Designing a minibinder against a YlxR domain-containing protein

The target is a YlxR domain-containing protein from Propionibacteriaceae, and the binder is a minibinder of 68 residues. The poses and outcomes described here are all computed, not measured, so real binding could turn out differently.

Target sequence: MNPQRTCIGCRAVDDQTTLVRLVRQGVTVVDGTSPRLPGRGAYVHSHCLELAERRHAIRRAFGPGAELDPAARSVILRSGS
Starting design: QSLYEMRQDVFNFIDRNIDPRKLSKKDLAEYDEIFILIDKAKSARELRRLRRRAVRLAKKYNPNFKDQ

Predicted complex (target, then binder):
């Protein structure tokens, strides 16, 4: 059984393997799924990314100033569409 | 209960009970304002007031809502 994580968008629990792992590097949040980047992760379904943004979930997870890298955002959104 | 824990409880209440995708433009502005004010809140009183504002939104969009 894979580790279970909560999606910060929809708040559903799911296998870690079905989720994108977000990690903060400085002020920028990036995709730290593969390769797995060090640090505290937050997890989101690719199809829930816009909902997560609407819920202010990335800033809530990583603190003030945290912004999702636009390139990472674009890749993740394409995966969920 | 610490201010940090109270803040997290209000965030969690909102996530469980309000779907921002279903809100009108006016109610979405209220939703966003509540988040801004939660971040700035320095007292339990402020957080309780903000929670009550969130309950009002939750009830408006879910008439069967039960505050738990």
């Amino acid at each position: 059984m894979n580790p279970q994580r909560t999606c910060i968008g929809c708040r559903a629990v799911d296998d870690q393997t079905t989720l994108v792992r977000l990690v903060r590097q400085g002020v920028t949040v990036v995709d730290g799924t593969s390769p797995r980047l060090p640090g505290r992760g937050a997890y989101v379904h690719s199809h829930c990314l816009e909902l997560a943004e609407r819920r202010h979930a990335i800033r809530r997870a990583f603190g003030p100033g945290a912004e999702l890298d636009p390139a990472a955002r674009s890749v993740i959104l394409r995966s969920g569409s | 209960q610490s201010l940090y824990e109270m803040r997290q409880d209000v965030f969690n209440f909102i996530d469980r009970n309000i779907d921002p995708r279903k809100l009108s433009k006016k109610d979405l502005a209220e939703y966003d304002e509540i988040f801004i004010l939660i971040d700035k809140a320095k007292s339990a009183r402020e957080l309780r007031r903000l929670r009550r504002r969130a309950v009002r939104l939750a009830k408006k969009y879910n008439p069967n809502f039960k505050d738990q």

The starting design lays two helices and the loop between them against a strongly basic patch of the target. Most of the target residues it meets are arginines: Arg11, Arg54, Arg55, Arg59 and Arg60, with Leu51 and His56 among them. The binder answers with acids. Its Asp15, on helix 1, forms a salt bridge with target Arg60 and a backbone hydrogen bond to Arg55, and lies against Arg11. On helix 2, Asp32 pairs with Arg54 and hydrogen-bonds to His56, while Asp39 pairs with Arg59. Between these charges sit less polar contacts: binder Phe11 on Arg60, Pro20 on Leu51, Arg54 and Arg55, Leu28 on Arg54, Tyr31 on Arg55, and Phe35 on His56 and Arg60. Binder Arg21 rests on Leu51, and the backbone of Ile18 hydrogen-bonds to Arg55. Each step below is compared with the current lead, which at first is this design.

Step 1 is the substitution D32S, on helix 2 of the binder. Introducing D32S is predicted to lower binding to the target by a large margin, so the lead stays. Asp32 had a salt bridge with target Arg54 and a hydrogen bond to His56. Serine is polar but uncharged, so it cannot replace that salt bridge, which probably accounts for much of the loss. The model gives no reliable placement for the variant, so its new contacts cannot be read.

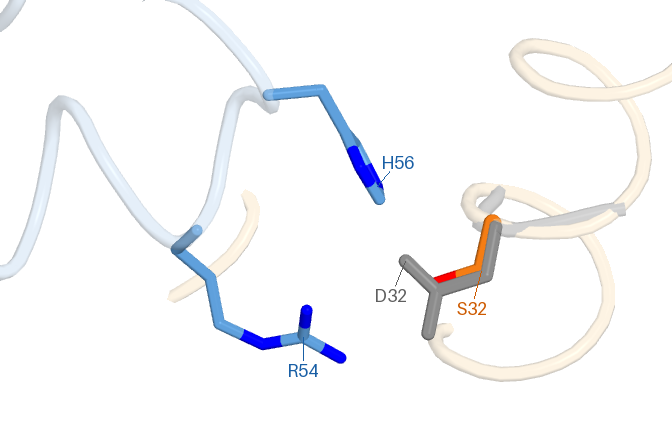
D32S, with the variant laid onto the earlier design's pose: old side chain gray, new one orange, target Arg54 and His56 blue. Throughout, dashed lines are the polar contacts of just the one model drawn; the text follows the consensus of the predictions, so the two can differ.

Step 2 is L28F, also on helix 2. With L28F, the binder is predicted to bind the target less tightly, and the lead is unchanged. Leu28 lies against target Arg54. Phenylalanine is also nonpolar but bulkier, and the extra size may not suit this spot. The modelled pose is too uncertain to show where the ring goes.

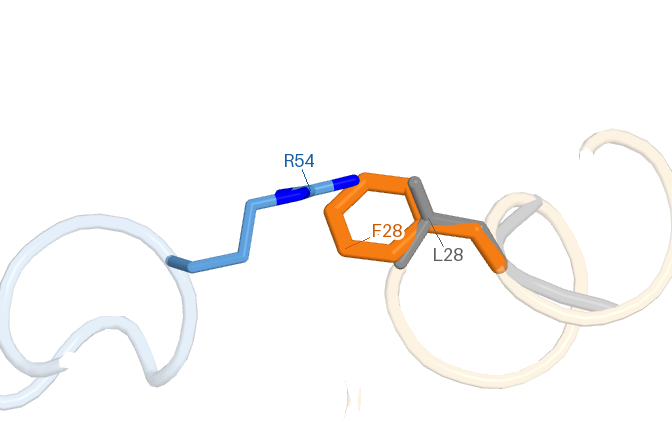
L28F, with the variant laid onto the earlier design's pose, beside target Arg54.

Step 3 is P20S, in the loop between the helices. The model says P20S greatly weakens the interface with the target, and the lead holds. Pro20 covers target Leu51, Arg54 and Arg55. Serine is smaller and more polar, so it probably offers less nonpolar surface to these three residues. Again, no trustworthy pose shows what serine does instead.

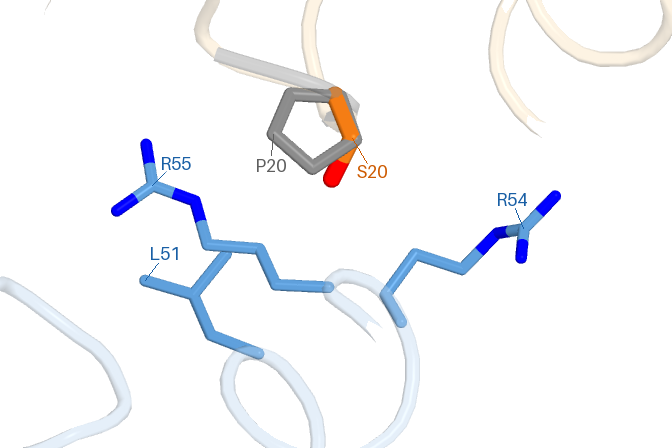
P20S, with the variant laid onto the earlier design's pose, near target Leu51, Arg54 and Arg55.

Step 4 returns to position 32 with D32G. In simulations of the complex, the D32G variant is predicted to bind far less favorably than the current lead, which remains in place. Glycine has no side chain, so both the salt bridge with target Arg54 and the hydrogen bond to His56 have nothing to form from. Together with D32S, this suggests that the acid itself matters here. The variant's pose is not dependable enough to say more.

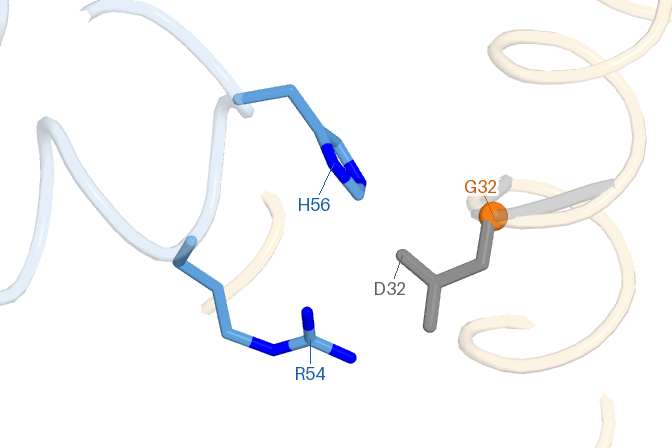
D32G, with the variant laid onto the earlier design's pose, near target Arg54 and His56.

Step 5 is D39E, further along helix 2. The D39E variant's engagement with the target is predicted to intensify strongly, and it becomes the current lead. Asp39 already had a salt bridge with target Arg59; Glu39 keeps it and also lies against the same arginine. Glutamate carries the same charge on a longer side chain, which probably lets it cover more of Arg59. Elsewhere, Tyr31 loses its close contact with Arg55, evidently a tolerable price in the model.

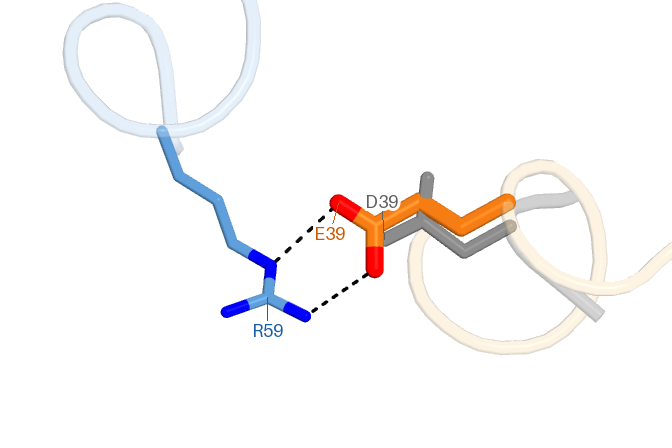
D39E at the binder's helix 2, beside target Arg59.

Step 6 is R21L, in the loop. By the model's account, R21L appears to compromise binding, and the D39E design stays in the lead. Both arginine and leucine rest on target Leu51, so the listed contact survives. What goes is the positive charge and the longer polar side chain, but the contacts do not show why that should matter.

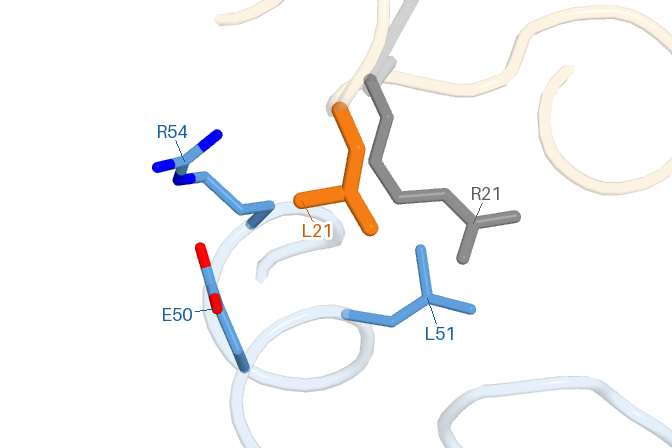
R21L in the binder's loop, with target Glu50, Leu51 and Arg54.

Step 7 is L28N, on helix 2. Introducing L28N is predicted to lower binding to the target, and the lead does not change. Asn28 still touches target Arg54 and adds hydrogen bonds to it, from both backbone and side chain. More contacts on paper therefore do not mean a better design. The loss of leucine's nonpolar character is a possible reason.

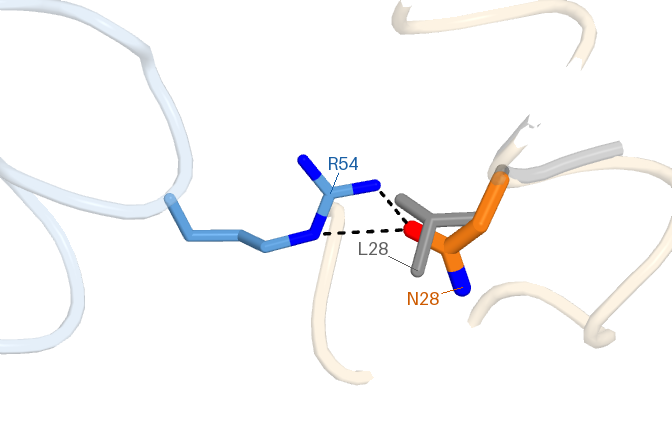
L28N at the binder's helix 2, beside target Arg54.

Step 8 is F35Y, on helix 2. With F35Y, the binder is predicted to bind the target much less tightly, so the lead stands. Phe35 sits against target His56 and Arg60. Tyrosine keeps the aromatic ring but adds a hydroxyl group, and that added polarity and size may be unwelcome here. The model is unsure of the resulting pose, so this remains a guess.

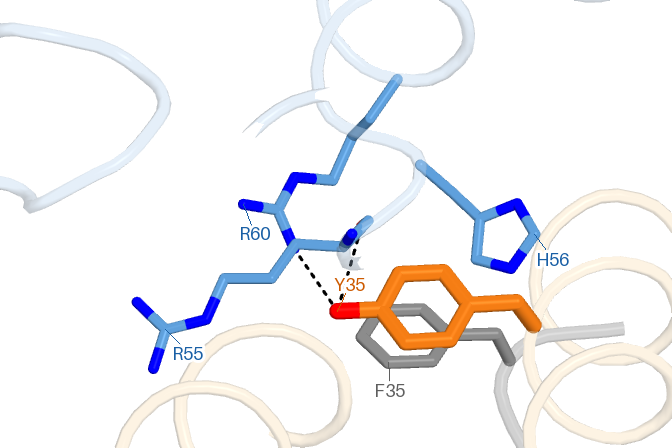
F35Y at the binder's helix 2, with target Arg55, His56 and Arg60.

Step 9 is D19W, in the loop. The model says D19W greatly weakens the interface with the target, and the lead is kept. Asp19 has only marginal contact with target Arg55. Tryptophan swaps a small acid for a large, uncharged aromatic, removing negative charge beside a basic patch, which is a likely part of the cost. Its own contacts cannot be read with any confidence.

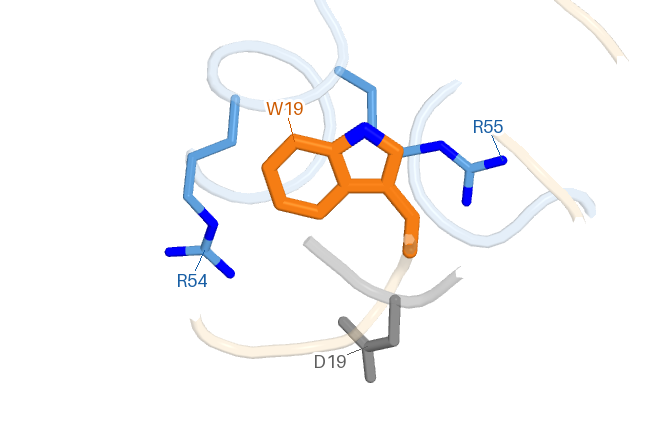
D19W in the binder's loop, near target Arg54 and Arg55.

Step 10 is L28V, on helix 2. In simulations of the complex, the L28V variant is predicted to bind far less favorably than the current lead, which carries on. Valine is nonpolar like leucine but smaller, so it may cover target Arg54 less well. No firm pose is available to test that idea.

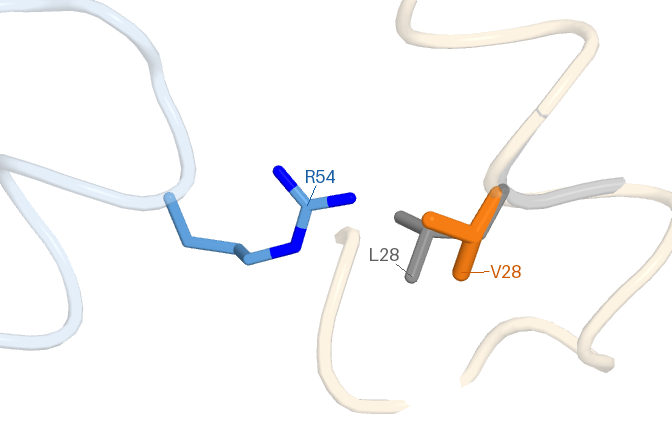
L28V, with the variant laid onto the earlier design's pose, beside target Arg54.

Step 11 is D19E, in the loop. The D19E variant's engagement with the target is predicted to fade sharply, and the lead is retained. Glu19 does gain a salt bridge with target Arg55, which Asp19 lacked. At the same time, the backbone hydrogen bond from Ile18 to Arg55 and the salt bridge from Asp32 to Arg54 both disappear. The longer acid probably gains its one contact at the expense of its neighbors.

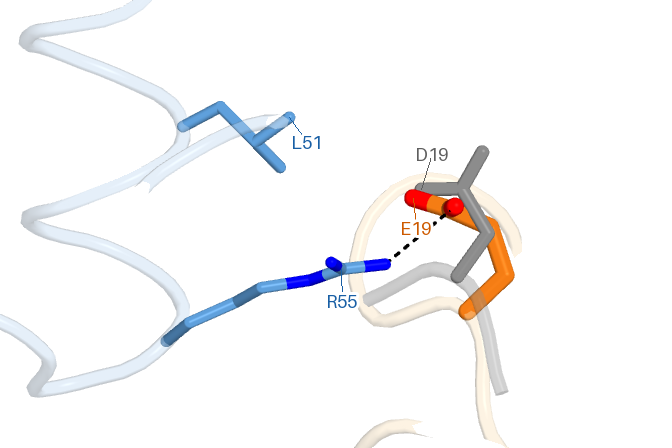
D19E in the binder's loop, with target Leu51 and Arg55.

Step 12 is R21K, in the loop. On the model's reckoning, R21K appears to compromise binding badly, and the lead is not replaced. Lysine keeps the positive charge, yet its contact with target Leu51 shrinks to almost nothing, and Asp15 loses its backbone hydrogen bond to Arg55. Since R21L kept the Leu51 contact and also lost ground, neither charge alone nor that contact alone seems to be enough.

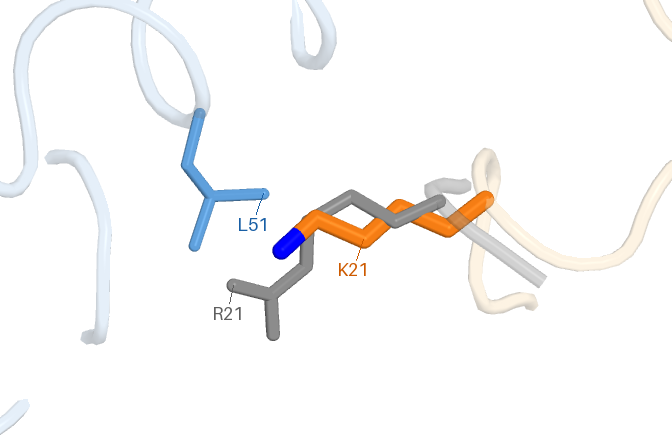
R21K in the binder's loop, beside target Leu51.

Step 13 is F11I, on helix 1. Introducing F11I is predicted to lower binding to the target by a wide margin, leaving the lead as it was. Phe11 lies over target Arg60. Isoleucine is nonpolar but has no aromatic ring, and a flat ring often pairs well with an arginine, so its loss may explain the drop. The variant's own position is unclear.

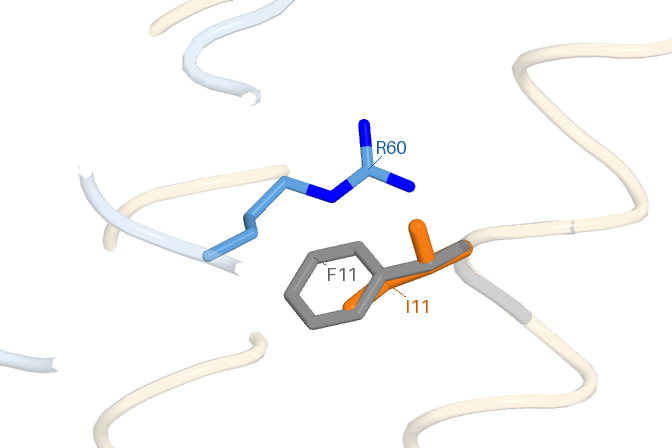
F11I, with the variant laid onto the earlier design's pose, beside target Arg60.

Step 14 is L28I, on helix 2. With L28I, the binder is predicted to bind the target far less tightly, and the lead persists. Isoleucine has the same atoms as leucine in a different branching pattern, so side-chain shape, rather than size or greasiness alone, probably matters at this spot facing target Arg54. The pose is too doubtful to show how.

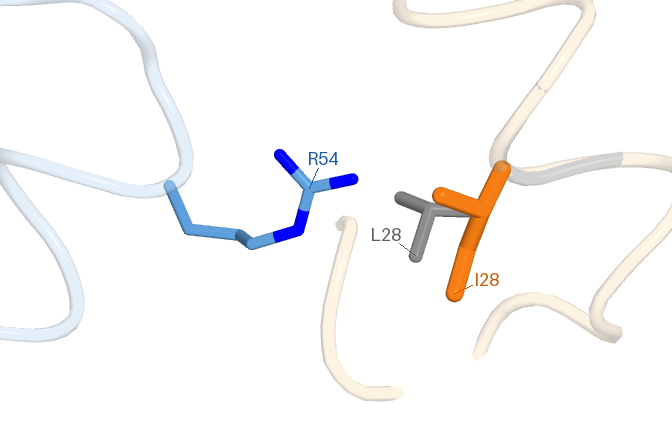
L28I, with the variant laid onto the earlier design's pose, beside target Arg54.

Step 15 is Q8A, on helix 1. The model says Q8A strengthens the interface with the target, and it joins D39E in the new current lead. Neither Gln8 nor Ala8 has a steady contact with the target, so any benefit must be indirect. Phe11 now also reaches target Arg59, and Asp15 gains a salt bridge with Arg11. Against that, Pro20 loses Leu51, Phe35 loses Arg60, and binder Arg7 comes near Arg59, like charge facing like. These mixed changes do not settle why the design improves.

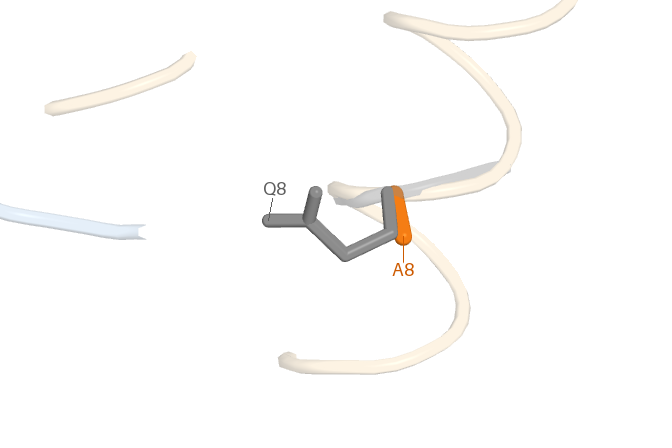
Q8A on the binder's helix 1, with the old binder laid onto the new pose and no target residue close enough to draw.

Step 16 is E39D, which reverses the earlier change at position 39 while keeping Ala8. In simulations of the complex, the E39D variant is predicted to bind less favorably than the current lead, which is kept. Asp39 retains the salt bridge with target Arg59 but loses the broader contact that Glu39 makes. A new hydrogen bond from Asn12 to Arg60 does not make up for it. The shorter acid again comes out behind the longer one.

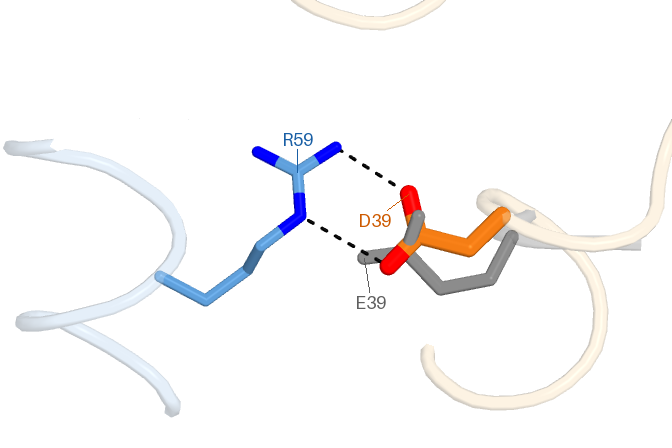
E39D at the binder's helix 2, beside target Arg59.

Step 17 is Y31P, on helix 2. The Y31P variant's engagement with the target is predicted to fade sharply, so the lead stays. Tyr31 now makes only slight contact with target Arg54 and Arg55, so lost contacts alone explain little. Proline tends to disturb a helix when placed within it, and this helix carries Leu28, Asp32, Phe35 and Glu39; that is the likelier cause. The model offers no secure pose to confirm it.

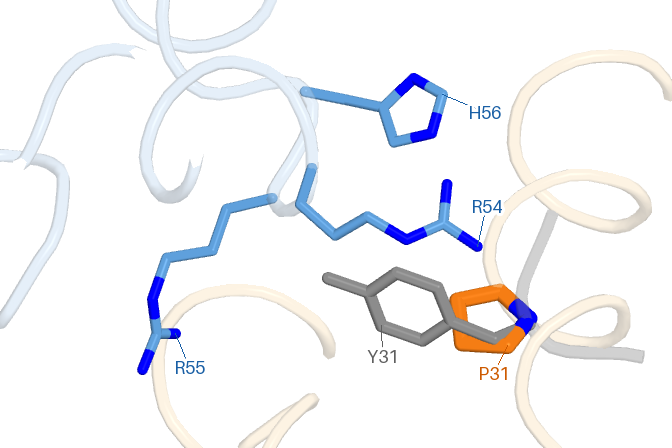
Y31P, with the variant laid onto the earlier design's pose, near target Arg54, Arg55 and His56.

The overall best is therefore the starting design with D39E and Q8A, predicted to bind far better than the start.

Final design: QSLYEMRADVFNFIDRNIDPRKLSKKDLAEYDEIFILIEKAKSARELRRLRRRAVRLAKKYNPNFKDQ

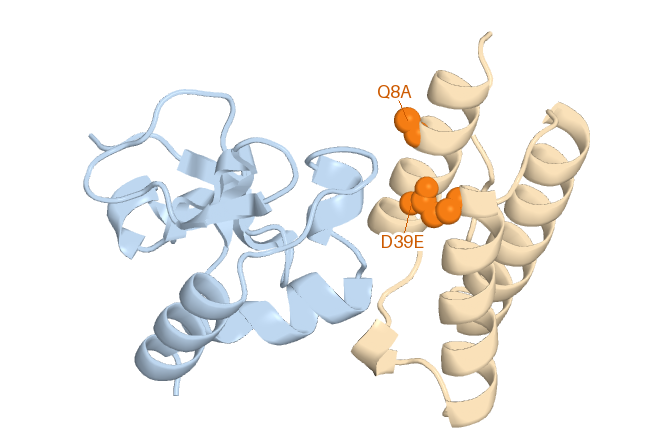
The whole final complex, with the target pale blue, the binder pale orange, and the side chains that differ from the start shown as orange spheres.

What this target wants, as far as the predictions go, is a set of well-placed acids among its arginines, with nonpolar and aromatic side chains between them. In the final model, binder Asp15 pairs with Arg11, Arg55 and Arg60, Asp19 with Arg55, Asp32 with Arg54, and Glu39 with Arg59. The predictions favor keeping an acid at 32, where both uncharged replacements fail, and glutamate over aspartate at 39, a preference seen in both directions. Longer is not always better, though: at 19, aspartate is favored over glutamate. Asp15 looks central from its contacts but was never varied.

Between the acids, the predictions favor leucine at 28 over every alternative tried, phenylalanine at 11 and 35, and proline at 20. At 21, arginine is favored over both leucine and lysine, for reasons that stay unclear. Alanine at 8 helps without touching the target, a reminder that positions away from the contact surface can matter too.

The things to avoid are removing an acid that faces an arginine, altering the shape or polarity of the nonpolar side chains that lie against the target, and putting proline into helix 2. It is also unwise to judge a substitution by its new contacts alone, since L28N and D19E both gain some and are still predicted to bind less well.